# An antibody Fv against a Youngiibacter C-GCAxxG-C-C family protein

Target sequence: MSESNETNLDKMMERAEVSAKGYFREGFNCSECVFQSFLDLGLTDLPREVIALSSGFGGGIGMTRNTCGALLGAAMSVAAVKGRKDPKAKEDIKERIEELYSEGGIYSIFSSLVKEFEEKYGTVSCKEITDVYPDWHSRERKKNCQSIVGYAAALGVKYALKQI

Starting design: VH: QVQLVQSGAEVKKPGSSVKVSCKASGGSSSLAVISWVRQAPGQGLEWMGGIIMKVSLTNYAQKFQGRVTITADESTSTAYMELSSLRSEDTAVYYCARDQDTDGILEFWGQGTLVTVSS VL: DIVMTQSPDSLAVSLGERATINCKSSQSLTDSNNGANHLAWYQQKPGQPPKLLIYWRSTRASGVPDRFSGSGSGTDFTLTISSLQAEDVAVYYCQQFFEYPLTFGQGTKVEIK

A model of the two together, with the target as the first chain:
């Protein structure tokens, strides 16, 4: 990968990573960090207020420590550009369902996102990621989650703009 | 319903540049992508590059890096491809095509623009 | 770059008979995470732009007759025209969309025998 290693996609991924880490220091939760950094890129026509949809997913959905909030923020980022604007657009109900489940359909993008995140961290669970730290407010947990937020933000851009 | 209309045929001298336009109309997604594909007489299809019109994010085939510039004007839904330092082997039909969501699947094609490079 | 190689380069088939076009890629087009095959087929008639025929290996584009089908996986793919019609005389191209740059096979010309 000579000159082509330096792509516009790579630059956008880096911008999102840096921005998301910055938001973490500004008191945004993990989902908000990731989704806001994506919205900053201007890739969607959705109004900026859609950031509100991300707030509840912090702490693995409201501190229940289920699915990692950073990963959920990445999924929202992908959905903002590749999600169905009108689930009723196809007249045939069977075609609506096939848009989701078919080869190369909408779910395949999200399953690849989740699998890549899971490959990196061994899990998608906030609980499993964070159980190794003294408590939720420890510096070590915050540093690790900030890193995850950056990675998830880059990953969201990758899957929003890259086919495959 | 999606329609891509390209600018007319051009005859160019070696060493000059050509700029082909592609106006899109009809339904669209938030990540409308216009790709440029050329076809030399009697030859196959060659992808040159593409642009996400909303943010003018470009990707070029390495072969054309430095000679091709793809731009977009979202307000008019028009993409442009400019190829510089033209040579006789650049004689081809140049197509624009719409990629439905950055998938790389070229669902809608323009009518093609013949560019002839001759002395 | 992923090299796409089609066979045969040309093919003559009697009306109503089966036409089979093969496409081989220099690397797998199958996504290891979701199993999806990043292959499309295009039809091009003389003087016309290419027309999308098949994508995601086997999904027919809108308005494409069901006599056209795609199959295969990994590096080996096939376009089948089950009963050749006069309007099917064209050049057919496979195309990978697994990675940029997008690349096409060299084309297969289909004619009536």

Numbering is sequential along each chain. Binder residues are marked VH or VL, and unmarked residues are the target's. All structures and binding outcomes here were predicted by computer, not measured.

The site spanned several helices and loops. VH covered a hydrophobic patch of L43, V81 and L161 and formed salt bridges with D45 and K82. VL met the E103 loop, the helix bearing S108, S112 and K115, and Q163 near the C-terminus.

## VH K54A and VL D31V

Candidate 1, with VH K54A and VL D31V, was expected to be a much weaker binder than the start. No reliable binding geometry emerged. In CDR-H2, VH K54 had lain against L43 and T44 and paired with D45, a role requiring length and charge that alanine lacks. VL D31 had only grazed S112, making the lysine's loss the likelier cause.

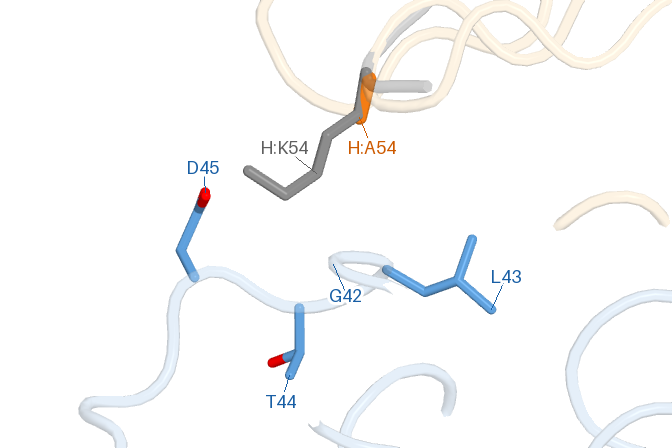
VH K54A on the earlier design's pose near G42, L43, T44 and D45, with the old side chain gray, the new orange and the target blue. Only one of the repeated predictions is pictured each time, with dashes for its possible hydrogen bonds; the description keeps to bonds found in a majority of the models.

## VH I52T and VH T58L

Combining VH I52T and VH T58L left predicted stability essentially unchanged. Both CDR-H2 positions went from marginal contact to hydrogen bonding, VH T52 with Q163 and the VH L58 backbone with N5. Contacts with L43, T44 and K82 were lost elsewhere, perhaps cancelling the gain. The starting design stayed in place.

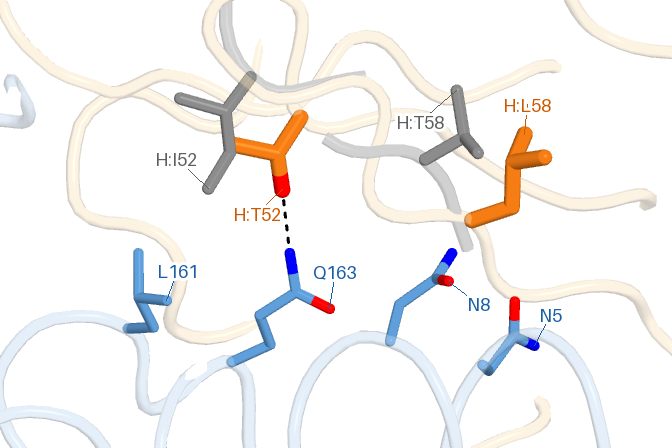
VH T58L and VH I52T with N5, N8, L161 and Q163.

## VH L31M and VL N37Y

VH L31M with VL N37Y was predicted to destabilize the complex severely. The candidate had no dependable pose. VH L31 had rested on the hydrophobic patch, while VL N37 had hydrogen-bonded to E103 through backbone and side chain. A longer methionine or a bulky tyrosine might each have spoiled the fit.

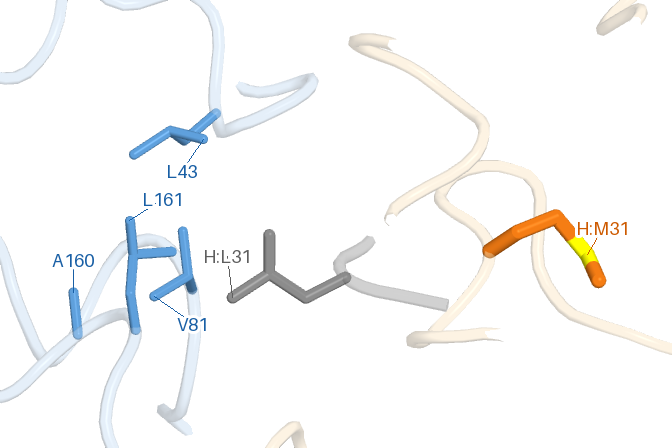
VH L31M on the earlier design's pose, with L43, V81, A160 and L161.

## VH D101N and VL N33H

The candidate carrying VH D101N and VL N33H was expected to be a stronger binder and became the best design so far. In CDR-L1, VL H33 preserved the asparagine's contacts with S112 and K115 and reached farther along the helix to hydrogen-bond with E119. In CDR-H3, VH N101 kept the backbone hydrogen bond to K82. The histidine's reach was a plausible explanation, although neither mutation was tested alone.

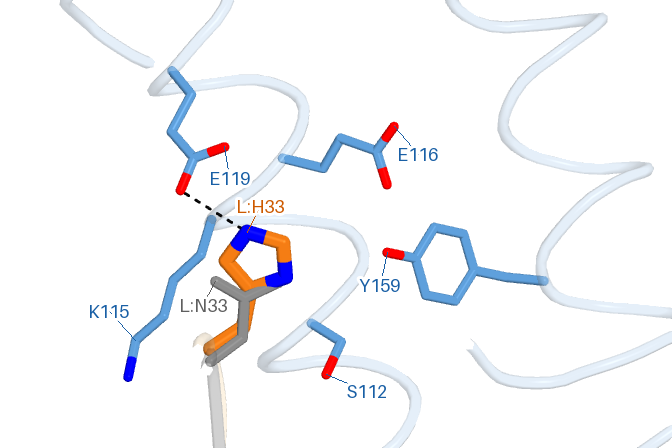
VL N33H beside S112, K115, E116 and E119.

## VH L57Q and VL N37K

With VH L57Q and VL N37K added, a far weaker binder was expected. VH Q57 extended the leucine's packing from N8 to N5, and VL K37 replaced a side-chain hydrogen bond to E103 with a salt bridge. Although contacts grew around Q163, CDR-H2 lost packing on G42 and L43 and a hydrogen bond to N8. That shift may have outweighed an attractive charge pair, and both mutations were dropped.

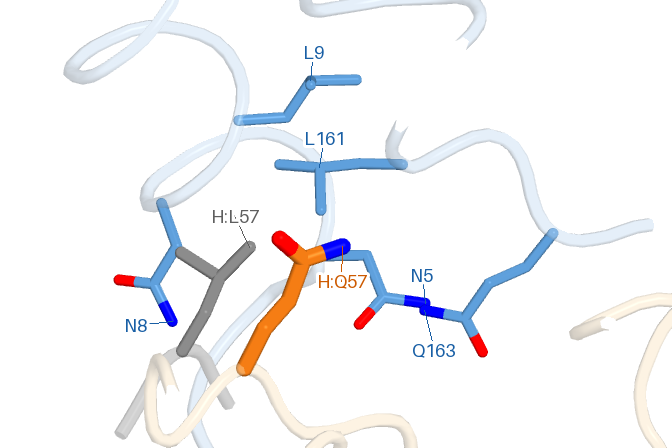
VH L57Q among N5, N8, L9, L161 and Q163.

## VH K54R, VL F98L and VL Y100N

Together, VH K54R, VL F98L and VL Y100N were predicted to stabilize the complex, and all were carried forward. VH R54 still lay against L43 and hydrogen-bonded to the backbone of G42 and T44, though the lysine's salt bridge with D45 was absent in this model. Arginine's broad guanidinium group suits a loop with exposed carbonyls. In CDR-L3, VL L98 gained a backbone hydrogen bond to Q163, and VL N100 brushed Q163 and I164, where the tyrosine no longer had stable contact. Either chain could have supplied the benefit.

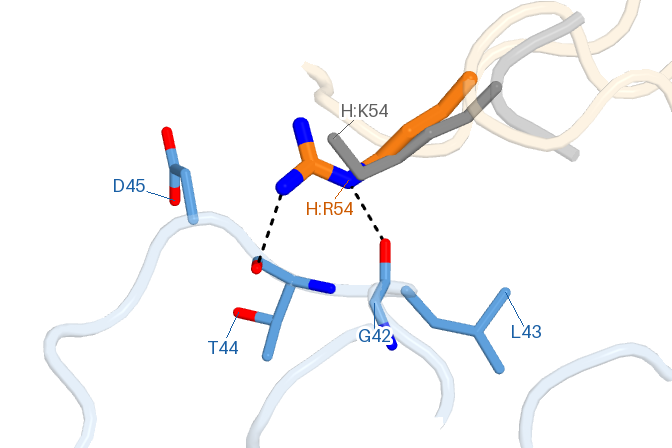
VH K54R beside G42, L43, T44 and D45.

## VH V33P and VH T102I

VH V33P and VH T102I were predicted neither to stabilize nor to destabilize the complex appreciably. The proline gave up a faint contact with I164. Lacking threonine's hydroxyl, VH I102 lost hydrogen bonds to K82 and A160, but packed against L161 and bonded to K82 through its backbone. This apparently even trade was not kept.

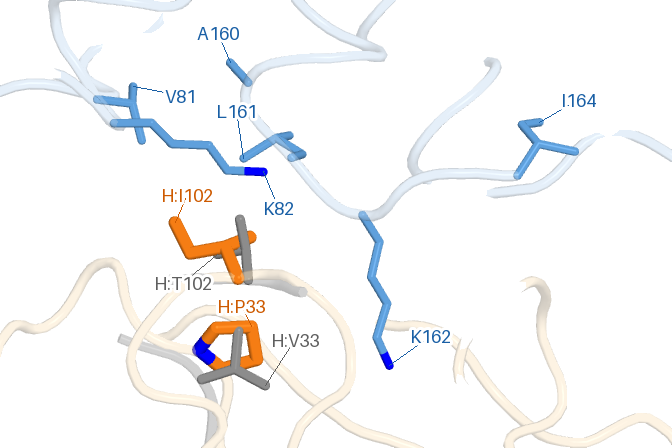
VH T102I and VH V33P near V81, K82, A160, L161 and I164.

## VH L57Y and VL R57M

A weaker binder was expected from VH L57Y with VL R57M. The tyrosine reached M12 as well as N8, but the uncharged methionine in CDR-L2 gave up arginine's salt bridge and most of its contact with E103. Hydrogen bonds to N8 and K82 also disappeared. The extra packing seemingly failed to repay these polar losses.

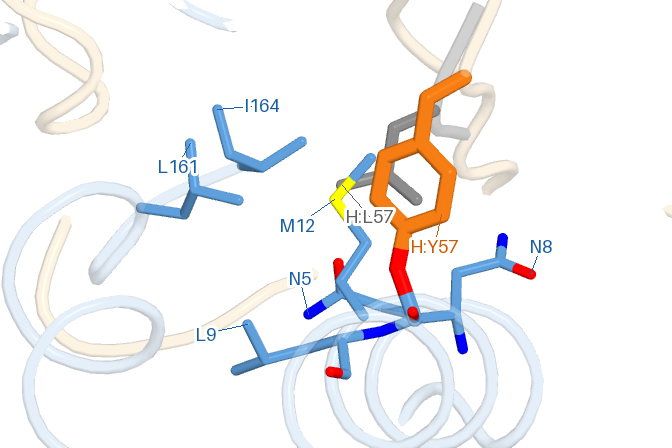
VH L57Y with N5, N8, L9 and M12.

## VH S30E and VL R57D

Introducing VH S30E and VL R57D was predicted to destabilize the complex greatly. VH E30 hydrogen-bonded to T44 and the D45 backbone, which the serine had only skimmed, but brought its carboxylate close to that of D45. VL D57 likewise faced E103, turning a salt bridge into a meeting of like charges. Repulsion at either acidic site probably contributed, and hydrogen bonds to K82 were lost too.

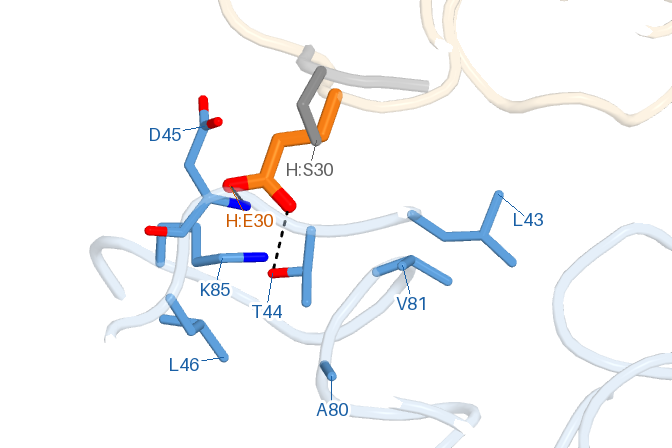
VH S30E near L43, T44, D45 and K85.

## VH S30T and VH L31V

The CDR-H1 pair VH S30T and VH L31V gave what was expected to be a stronger binder, and it became the best design so far. VH T30 hydrogen-bonded to the L43 backbone without adding charge. VH V31 packed against L43, V81 and L161, whereas the leucine in the preceding best design reached only L43 and V81. Compact, β-branched side chains may have seated the loop better, even though VH T102 lost its hydrogen bonds to K82 and A160.

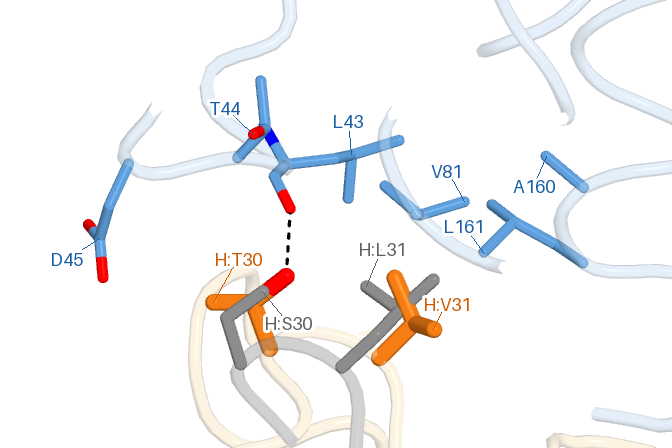
VH L31V and VH S30T with L43, T44, D45, V81 and L161.

## VH I51F and VL E99L

VH I51F plus VL E99L was expected to yield a much weaker binder. The phenylalanine lost isoleucine's slight contact with I164, and the leucine merely brushed Q163, as the glutamate had. Such small contact changes did not explain the result.

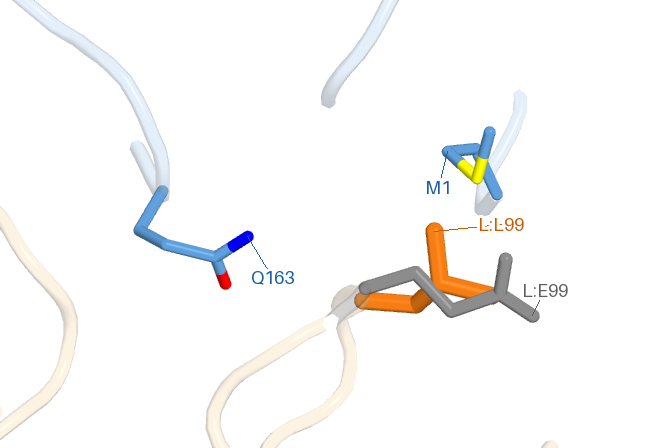
VL E99L with M1 and Q163.

## VH D99N and VL L102Y

Binding was expected to stay about the same with VH D99N and VL L102Y. VH N99 lost a faint contact with Q163. VL Y102 packed against Q163 and I164 and hydrogen-bonded to their backbone, far more than the leucine had done. However, CDR-H1 lost its hold on L43 and L161, possibly offsetting this, and the pair was not retained.

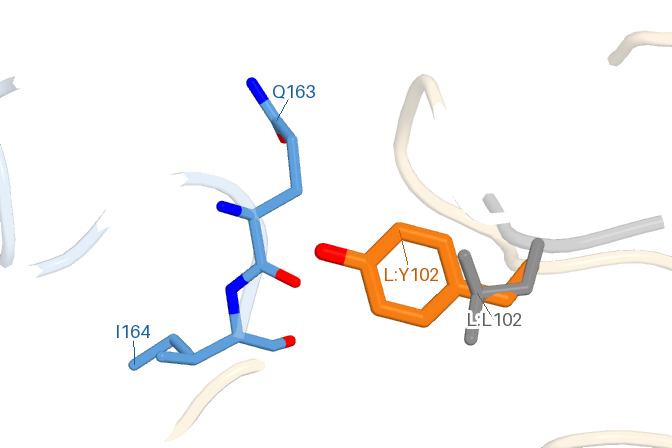
VL L102Y beside Q163 and I164.

## VH I52D and VL L98I

A large destabilization was predicted for VH I52D with VL L98I. VH I52 had packed against I164, whereas the aspartate sat loosely near L43, L161 and I164. VL I98 made a backbone hydrogen bond to Q163, but CDR-H1 and CDR-H3 lost packing on L161. Since neutral threonine at VH 52 had appeared tolerable, a charge among hydrophobic side chains was the likelier problem.

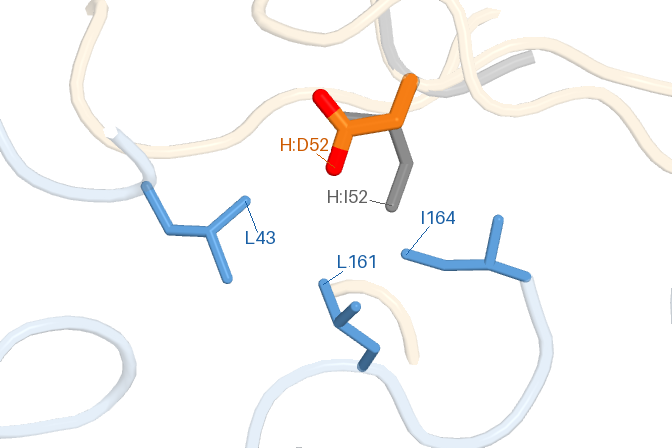
VH I52D among L43, L161 and I164.

## VH R54G, VH G104V and VL N37W

The combination of VH R54G, VH G104V and VL N37W was expected to be a far weaker binder. No trustworthy pose was found. Glycine removed the side chain that had gripped the G42–T44 loop and, by this stage, paired with D45. Tryptophan replaced the asparagine bonded to E103, and valine added bulk near Q163. Any of these could have been responsible.

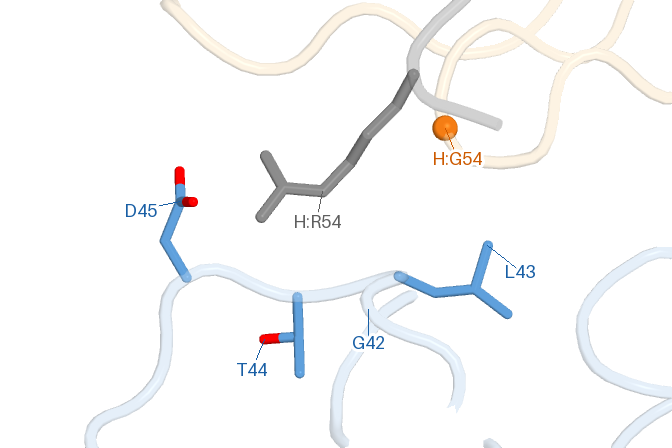
VH R54G on the earlier design's pose, with G42, L43, T44 and D45.

## The final design

The best design overall carried VH S30T, L31V, K54R and D101N, together with VL N33H, F98L and Y100N. It had a confidently modelled interface and was expected to be a much stronger binder than the start.

Final sequences: VH: QVQLVQSGAEVKKPGSSVKVSCKASGGSSTVAVISWVRQAPGQGLEWMGGIIMRVSLTNYAQKFQGRVTITADESTSTAYMELSSLRSEDTAVYYCARDQNTDGILEFWGQGTLVTVSS VL: DIVMTQSPDSLAVSLGERATINCKSSQSLTDSHNGANHLAWYQQKPGQPPKLLIYWRSTRASGVPDRFSGSGSGTDFTLTISSLQAEDVAVYYCQQFLENPLTFGQGTKVEIK

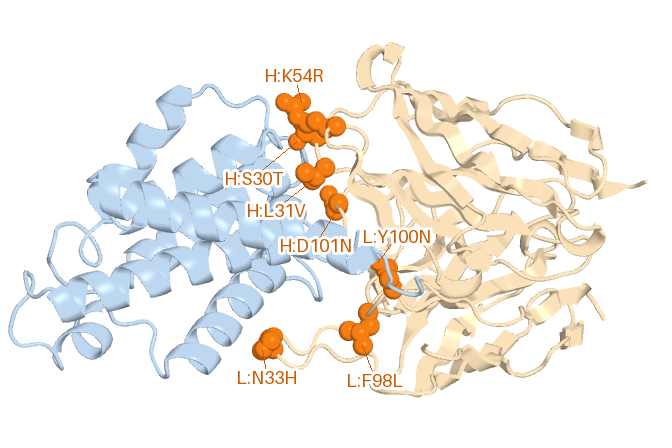
The final complex, with the target pale blue, the binder pale orange and side chains that differ from the start as orange spheres.

## What the target wants from a binder

Because mutations came in groups, individual preferences remain inferences. On VH, the predictions favored compact hydrophobic residues, VH V31 against L43, V81 and L161 and VH I52 against I164. For the adjoining G42–D45 loop, they favored a small neutral hydrogen-bond donor at VH 30 and a long cation, preferably arginine, at VH 54.

On VL, they favored asparagine at VL 37 and arginine at VL 57 around E103, with VL H33 and VL N34 hydrogen-bonding along the helix from S108 to E119.

The predictions argued against placing acids beside D45, E103 or the hydrophobic patch, removing the long side chain at VH 54, and enlarging VL 37. New contacts brought no predicted benefit in candidates that also loosened the hold on L43.